Design of a minibinder against an Alicyclobacillaceae DUF86 protein

The starting design is a 77-residue helical minibinder that rests its second and third helices against the target, a DUF86 domain-containing protein from Alicyclobacillaceae. All structures and binding outcomes described here are computed predictions, not measurements.

Target sequence: MFITDQHRTQIRRFLEVMEGQSQILCTIKEHTPDEFQTQPVLQAAAERALHIALECLTDIGNIIIDALVMRDAASYEDIFLILTEEGVFEKEFAEHFVKAVRFRKTLVHDYLDLTHEHVFRVVQEHAEDFATVKTSIAKYVQLT

Starting design: SKLERPQAMNRSEKRRELRAINRRFAKNDRKYAAFLADVQRRGGDTPEGKAEIAEGRRAYLAIHGRIAQDLVILLNA

The two are predicted to dock like this:
Amino acid sequence: MFITDQHRTQIRRFLEVMEGQSQILCTIKEHTPDEFQTQPVLQAAAERALHIALECLTDIGNIIIDALVMRDAASYEDIFLILTEEGVFEKEFAEHFVKAVRFRKTLVHDYLDLTHEHVFRVVQEHAEDFATVKTSIAKYVQLT
Amino acid sequence: SKLERPQAMNRSEKRRELRAINRRFAKNDRKYAAFLADVQRRGGDTPEGKAEIAEGRRAYLAIHGRIAQDLVILLNA
Repeated sequence: MFITDQHRTQIRRFLEVMEGQSQILCTIKEHTPDEFQTQPVLQAAAERALHIALECLTDIGNIIIDALVMRDAASYEDIFLILTEEGVFEKEFAEHFVKAVRFRKTLVHDYLDLTHEHVFRVVQEHAEDFATVKTSIAKYVQLT
Repeated sequence: SKLERPQAMNRSEKRRELRAINRRFAKNDRKYAAFLADVQRRGGDTPEGKAEIAEGRRAYLAIHGRIAQDLVILLNA
């Protein structure tokens, strides 16, 4: 198979980290918008958890793209698009989740424009999606 | 009107994509060569080494075939 056991070991470790962040995001999702808006610790936790979960996806994507000699990625978003083109993610799921992937740019590069309302909306819309990301990647690289 | 081909990929685009495909072939070749060198250092003539080489060859050929498929698609664009 084109993905080695060493690749699978690395990917499993990134997926474990991603799952931990997803659990944090799901806990934050249970709060009201007012609770989130008034609690800086929740705000910082959400931002950190989103960033780390998306970085895990990026790191996994780079492993797969390199191992299978896929086309070069032009951006972090393109890593996700390459994986979708290669069939890692269902097309309809990918069309939904790409919005979370695009949000990474705001977290890292446009953080002065970042609002807590936007962060919480991303948490509400995408916290559970990282489980689907995990399942899809695990199926593609044959982790069981 | 014969100087225009609005339905085909232009020559500059096709050349750029062809170079990208050639880089993928070269990368796959380099990865395979490095793999073979590593297995030989670890005992490539043993039954375990030969099995490892056979598996690596299958992977190399599968990736090569995938890149070649992309080349065929490009040439028909």

The binder gathers around Val69, a loop residue of the target. From helix 2, Arg24 hydrogen-bonds to the backbone of this valine and lies against both it and target Met70. Binder Lys27, Asn28 and Lys31 also touch the valine, and both lysines form salt bridges with target Asp66. From helix 3, Ala59 meets target Phe2, Ile63 sits against target Phe2, Leu68 and Val69, and Arg66 pairs with target Glu86. Every substitution below is in the binder, and each mutant is made from the best design so far, called the parent.

1. Arg24→Lys replaces the residue that bonds to the backbone of target Val69 and touches Met70. Next to the parent, this mutant is predicted to bind far worse. It has no reliable docked position. Since lysine keeps the positive charge, arginine's reach and broad hydrogen-bonding tip are probably what is missed.

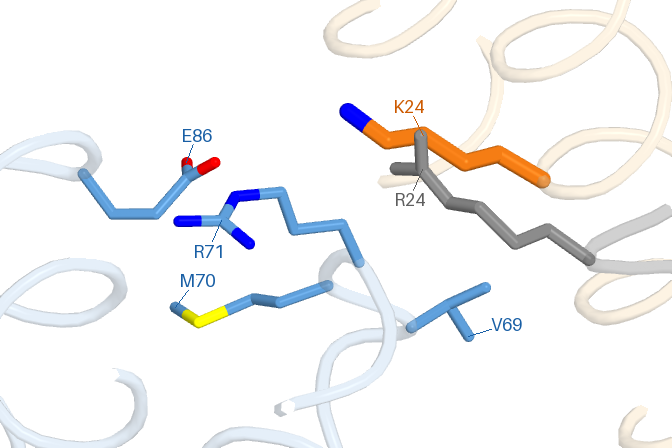
Arg24→Lys beside target Val69, Met70 and Arg71, with the old side chain in gray, the new one in orange and target residues in blue. The close-ups each come from a single predicted structure, whose polar contacts are dashed; the text counts only contacts that most of the models share.

2. Asn22→Phe changes a helix 2 residue with no lasting target contact. Carrying it, the binder is expected to attach more firmly, and this mutant becomes the parent. Phe22 makes no lasting contact either, but binder Arg24 now also lies against target Arg71. The effect may be indirect, through the way helix 2 sits.

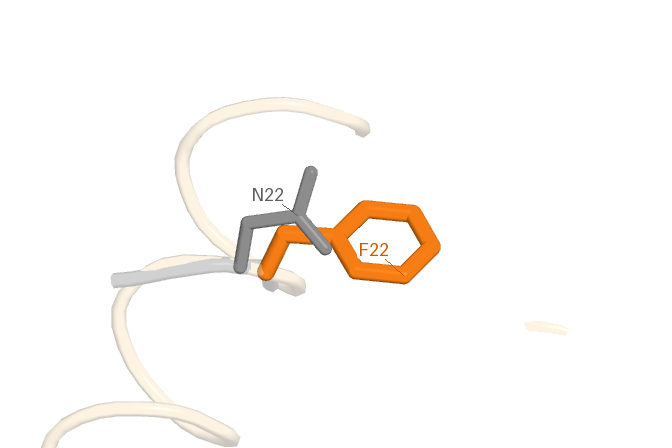
Asn22→Phe, with no target residue near enough to draw.

3. Lys31→Trp removes a lysine that, in this parent, pairs with target Asp66 and touches Phe2 and Val69. Predicted binding worsens, so the lysine stays. The tryptophan lies against target Met1 and Phe2, binder Asn28 bonds to the Met1 backbone, and binder Ile63 trades Phe2 for Met1. Contacts at the target's N-terminus apparently do not repay those lost at Asp66 and Val69.

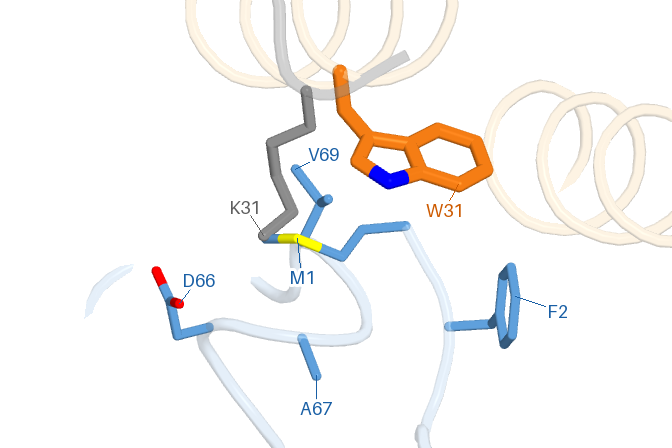
Lys31→Trp with target Met1, Phe2, Asp66 and Val69.

4. Tyr32→Leu + Ile63→Asn + Arg66→Glu alters a tyrosine grazing target Phe2, the isoleucine against Phe2, Leu68 and Val69, and the partner of Glu86. The computed outcome is a steep decline in binding. No dependable complex emerges. A polar amide on a hydrophobic patch and an acid facing another acid are both plausible causes, though their effects cannot be separated.

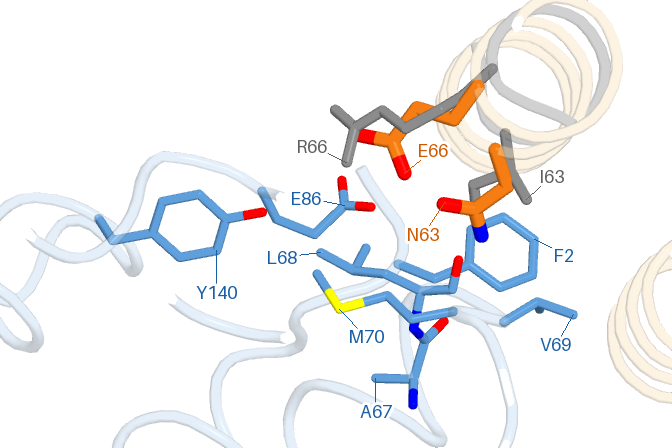
Ile63→Asn + Arg66→Glu overlaid on the parent's pose, near target Phe2, Leu68, Val69 and Glu86.

5. Asn28→Leu exchanges an amide resting on target Val69 for a hydrocarbon of similar size. The prediction classes this mutant as roughly affinity-neutral, and the parent is kept. Leucine touches the same valine, suggesting that a more hydrophobic side chain here adds little by itself.

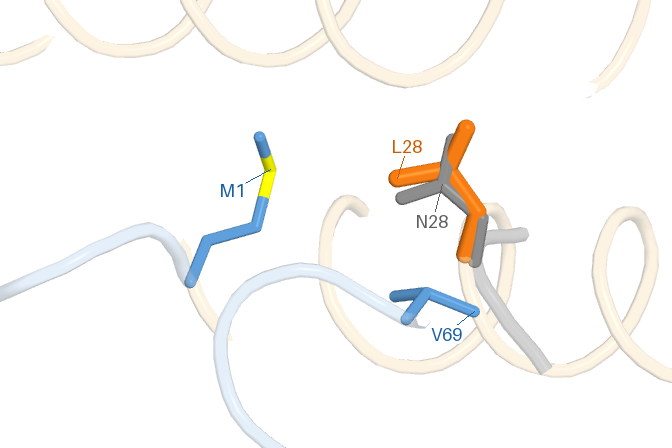
Asn28→Leu with target Met1 and Val69.

6. Arg24→Leu + Lys27→Leu + Lys31→Arg changes the arginine lying along target Val69, Met70 and Arg71, and both lysines paired with Asp66. The modelled interaction suffers badly. The binder cannot be placed with confidence, perhaps because leucine side chains can supply neither the hydrogen bond of position 24 nor the salt bridge of position 27.

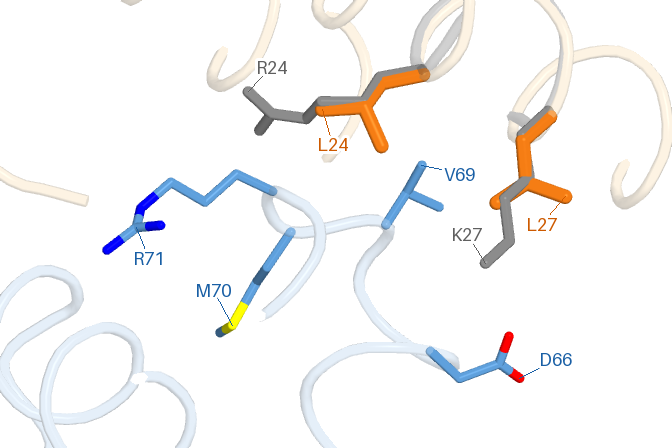
Arg24→Leu + Lys27→Leu overlaid on the parent's pose, with target Asp66, Val69, Met70 and Arg71.

7. Arg24→Ser + Lys27→Arg + Arg66→Met replaces the partners of the target's Val69 backbone, Asp66 and Glu86, respectively. Compared with the parent, the mutant is predicted to bind much more weakly. Its position on the target is uncertain. Serine is probably too short to follow the loop, and methionine cannot form a salt bridge, so both helices may lose a hold.

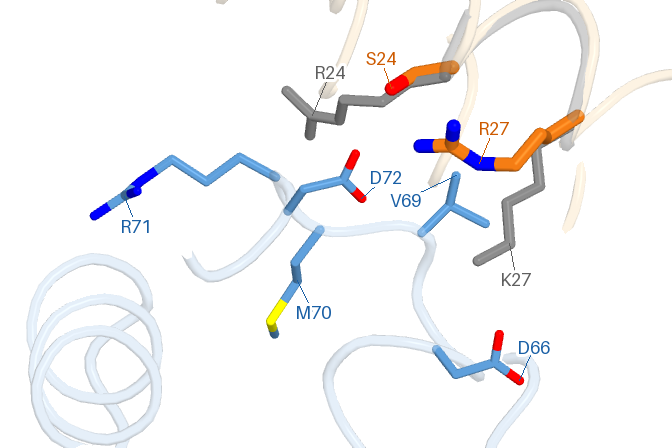
Arg24→Ser + Lys27→Arg in the parent's pose, beside target Asp66 and Val69 through Asp72.

8. Lys27→Arg + Tyr60→Gln + Arg66→Tyr changes the lysine at target Asp66 and Val69, a tyrosine brushing Phe2, and the arginine at Glu86. With these substitutions, the binder is expected to attach far less firmly. No trustworthy arrangement is found, even with binder Arg24 intact. Losing the charge opposite Glu86 is one likely contributor.

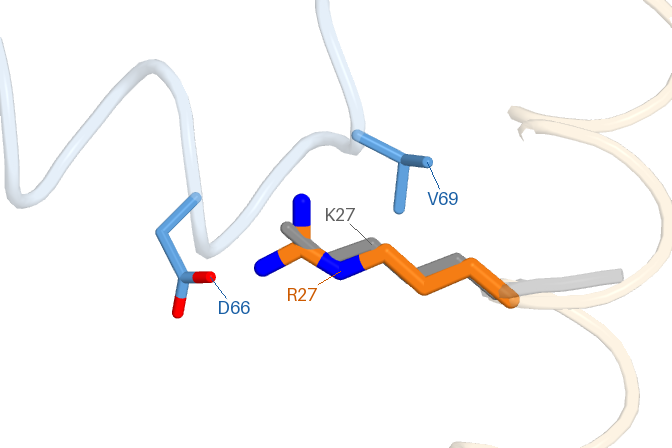
Lys27→Arg superimposed on the parent's pose, with target Asp66 and Val69.

9. Arg24→Asp + Asn28→Gly + Lys31→Arg alters residues that all touch target Val69, including its backbone partner and a lysine paired with Asp66. Computed binding worsens sharply. There is no reliable complex to inspect, but aspartate shortens position 24 and reverses its charge, while glycine removes a side chain and may loosen the helix.

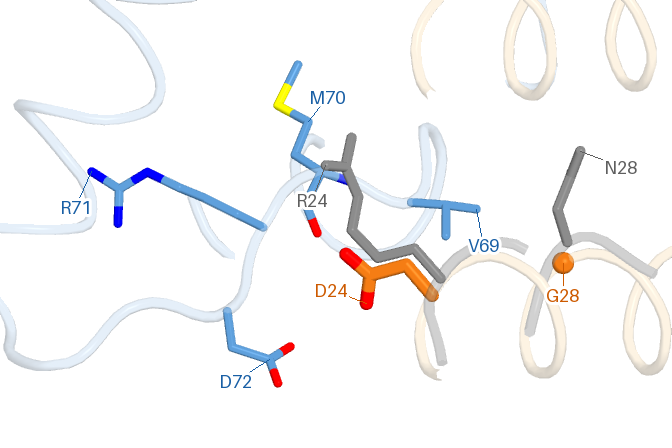
Arg24→Asp + Asn28→Gly in the parent's pose, beside target Val69 through Asp72.

10. Arg24→Phe puts an aromatic ring in place of the arginine spanning target Val69, Met70 and Arg71. The predicted result is a large decline in binding. The mutant finds no convincing placement. A phenyl ring cannot donate a hydrogen bond to the backbone, so bulk alone seems no more sufficient here than charge alone.

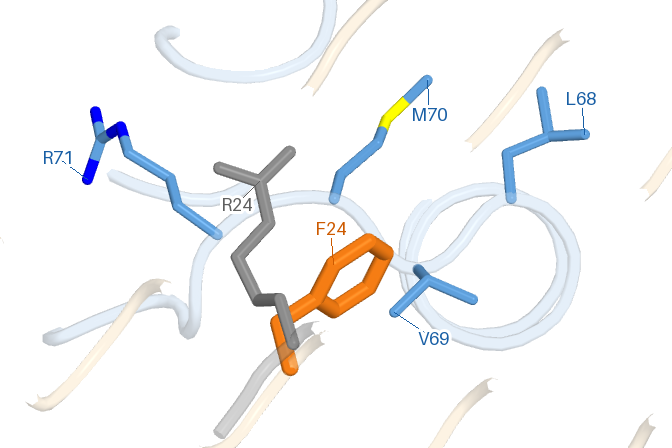
Arg24→Phe overlaid on the parent's pose, with target Leu68 through Arg71.

11. Asn28→His + Lys31→Arg + Tyr32→Ile changes the asparagine on target Val69, the lysine at Phe2, Val69 and Asp66, and the tyrosine grazing Phe2. This mutant is classed as affinity-reducing in the prediction. His28 still touches the valine, and binder Ile67 now reaches it. Arg31 keeps the salt bridge and bonds to the Asp66 backbone but leaves Phe2 and Val69, while Ile32 makes no lasting contact. Lost hydrophobic packing may outweigh the added polar bond.

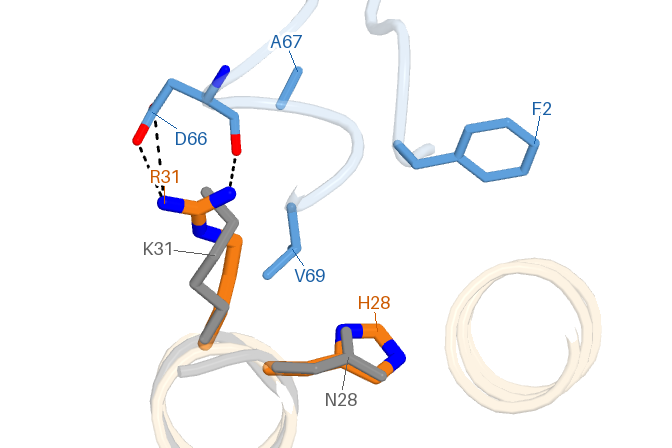
Asn28→His + Lys31→Arg with target Phe2, Asp66 and Val69.

12. Asn28→Leu + Tyr32→Phe + Arg57→Tyr replaces the asparagine on target Val69, the tyrosine at the edge of Phe2, and a helix 3 residue without a regular target partner. The modelled interaction benefits, and all three substitutions pass into the new parent. Leu28 touches Phe2 as well as Val69, Phe32 settles against Phe2, and Tyr57 remains unengaged. Closer hydrophobic packing around Phe2 is a reasonable explanation. Leu28 alone is neutral in mutant 5, so the gain appears to need at least one of its companions.

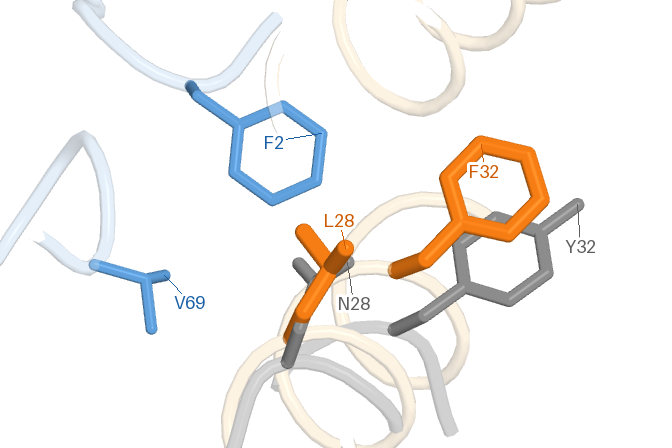
Asn28→Leu + Tyr32→Phe with target Phe2 and Val69.

13. Leu18→Ala trims a helix 2 side chain that has no persistent contact with the target. Next to the parent, the mutant is predicted to bind about equally well, and it is not adopted. Alanine also stays clear of the target, which probably explains the indifference.

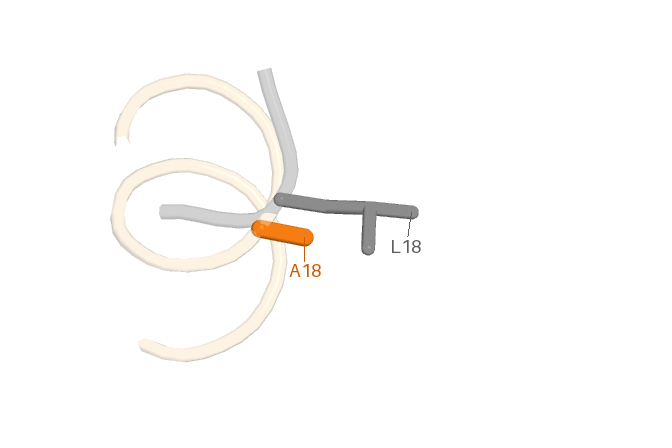
Leu18→Ala, with no target residue within drawing range.

14. Lys27→Tyr + Phe35→Leu + Ile67→Trp changes the lysine at target Asp66 and Val69, a phenylalanine touching Met1, and an isoleucine on Val69. Carrying these, the binder is expected to attach much less firmly. Its docking becomes unreliable. Tyrosine gives up a salt bridge and tryptophan may crowd the valine, but no single substitution can be blamed.

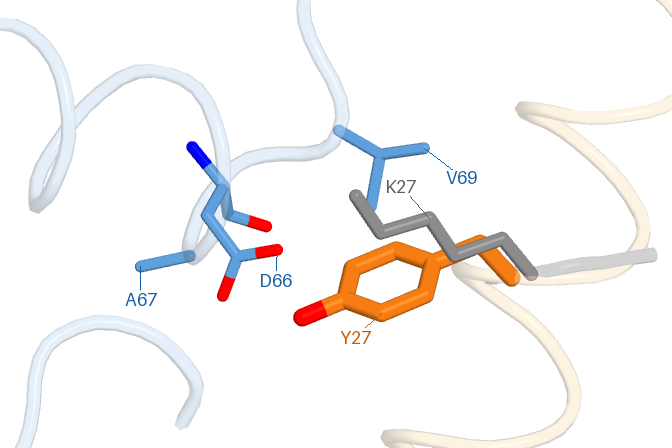
Lys27→Tyr superimposed on the parent's pose, with target Asp66, Ala67 and Val69.

15. Arg66→Lys swaps the partner of target Glu86 for another basic residue. Predicted binding holds, and the parent keeps its arginine. Lysine forms the same salt bridge, so a positive charge on a long side chain seems enough here, in contrast to position 24.

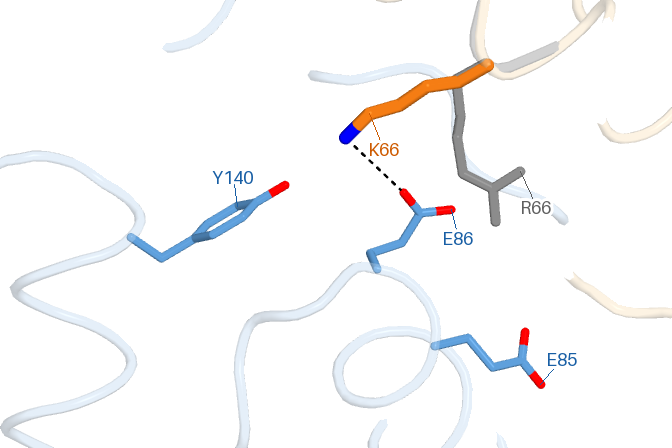
Arg66→Lys with target Glu85, Glu86 and Tyr140.

16. Ala59→Phe + Arg66→Gln + Ile67→Val alters helix 3 contacts with target Phe2, Glu86 and Val69, respectively. The computed outcome is a severe decline in binding. Phe59 reaches target Met1 as well as Phe2, but Gln66 has no stable partner and Val67 only skims Val69. The larger ring apparently cannot offset a lost salt bridge and thinner packing, and it may carry a cost of its own.

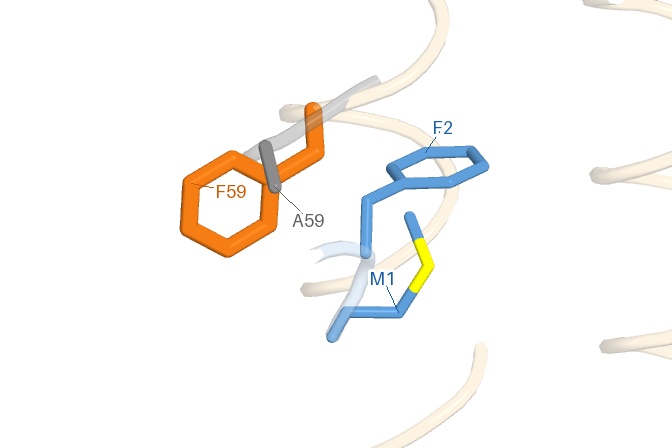
Ala59→Phe with target Met1 and Phe2.

17. Arg24→Asn shortens the residue that bonds to the target's Val69 backbone and extends along Met70 and Arg71. The mutant is predicted to be affinity-reducing. Asn24 retains only packing against Val69. Binder Arg23 now pairs with target Asp72, and binder Arg66 bonds to the backbone of target Leu68 and Val69. These contacts may explain why the loss is milder than with other replacements of Arg24, although the parent also differs.

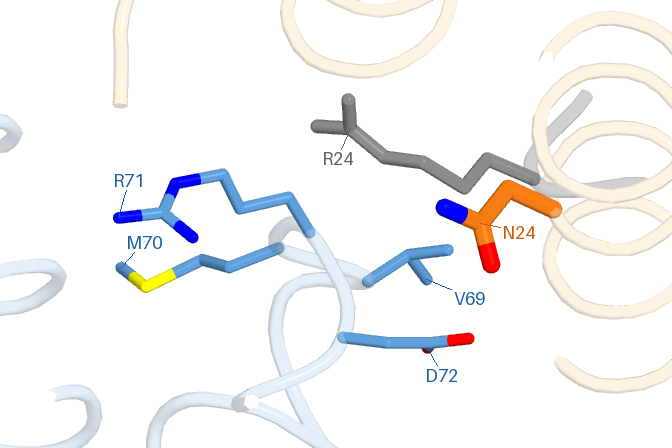
Arg24→Asn with target Val69, Met70, Arg71 and Asp72.

18. Pro6→Ala + Asp29→Glu + Ile73→Leu changes one residue in each helix, none in sustained contact with the target. The predicted interaction benefits, and this mutant becomes the parent. The new residues also stay off the target, but helix 1 now engages it. Binder Lys2 touches target Glu85 and pairs with Glu86, while binder Arg5 approaches the like-charged target Arg71. All three substitutions generally favor helix formation, and removing proline may help position helix 1, though none is tested alone.

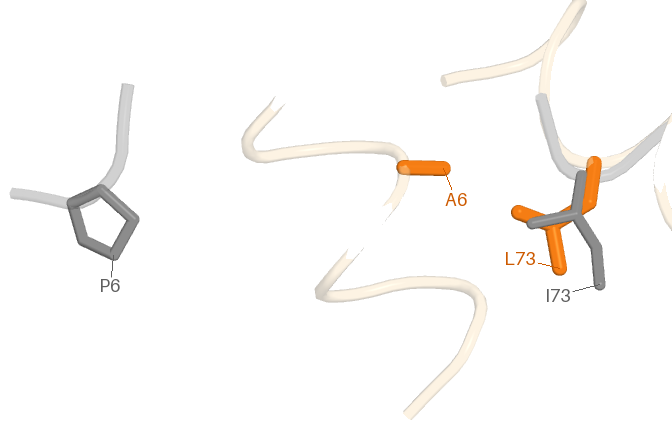
Pro6→Ala + Ile73→Leu, with the earlier binder overlaid on the mutant's pose and no target residue near enough to draw.

19. Thr46→Ser + Glu55→Arg + Val72→Glu alters a loop residue and two helix 3 residues, all lacking regular target contacts. The modelled interaction is essentially unaffected, and the parent stands. None of the replacements engages the target, which is probably why even a charge reversal is tolerated.

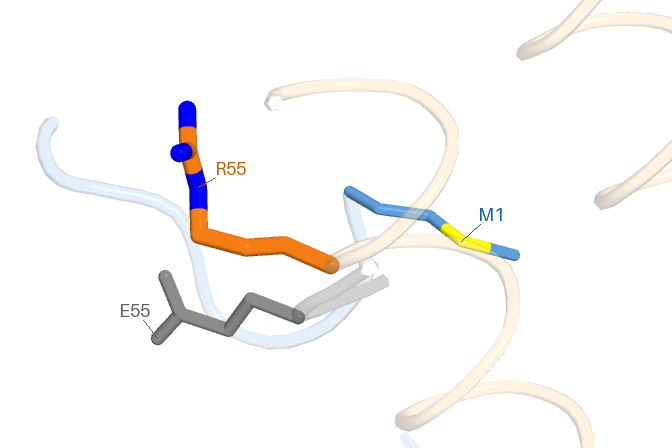
Glu55→Arg with target Met1.

The best design is mutant 18, which is predicted to bind far better than the starting design. It carries Pro6→Ala + Asn22→Phe + Asn28→Leu + Asp29→Glu + Tyr32→Phe + Arg57→Tyr + Ile73→Leu.

Final design: SKLERAQAMNRSEKRRELRAIFRRFAKLERKFAAFLADVQRRGGDTPEGKAEIAEGYRAYLAIHGRIAQDLVLLLNA

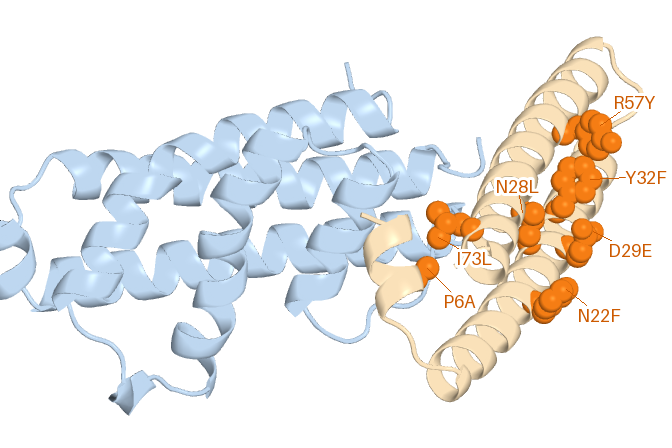
The whole final complex, with the target in pale blue, the binder in pale orange and side chains that differ from the start as orange spheres.

Against this target, the predictions favor a binder that encloses Val69 and Phe2 with hydrophobic side chains. Binder Leu28, Ile63 and Ile67 cover the valine, while Phe32, Ala59, Tyr60 and Ile63 meet the phenylalanine. The clearest single preference is arginine at binder position 24, where it both bonds to the target's backbone and lies along the loop. Lysine, phenylalanine and asparagine each lower predicted binding there.

Around this center, the predictions favor positive side chains facing the target's acids: lysines at binder positions 27 and 31 for Asp66, and arginine or lysine at binder position 66 for Glu86. In the final design, binder Lys2 and Arg5 add salt bridges to target Glu86 and Glu85. Two like-charge approaches remain, binder Arg5 near target Arg71 and binder Asp70 near target Glu86, and their cost is untested. Residues outside the interface can help too, as Phe22 and the group of helix-favoring substitutions suggest.

The changes to avoid, on these predictions, are replacing Arg24, giving up a salt bridge for aromatic bulk, removing the positive charge at binder position 27 or 66, and making the contacts at 63 and 67 polar or differently sized. The last two cautions are less certain, because they rest on mutants carrying several substitutions at once.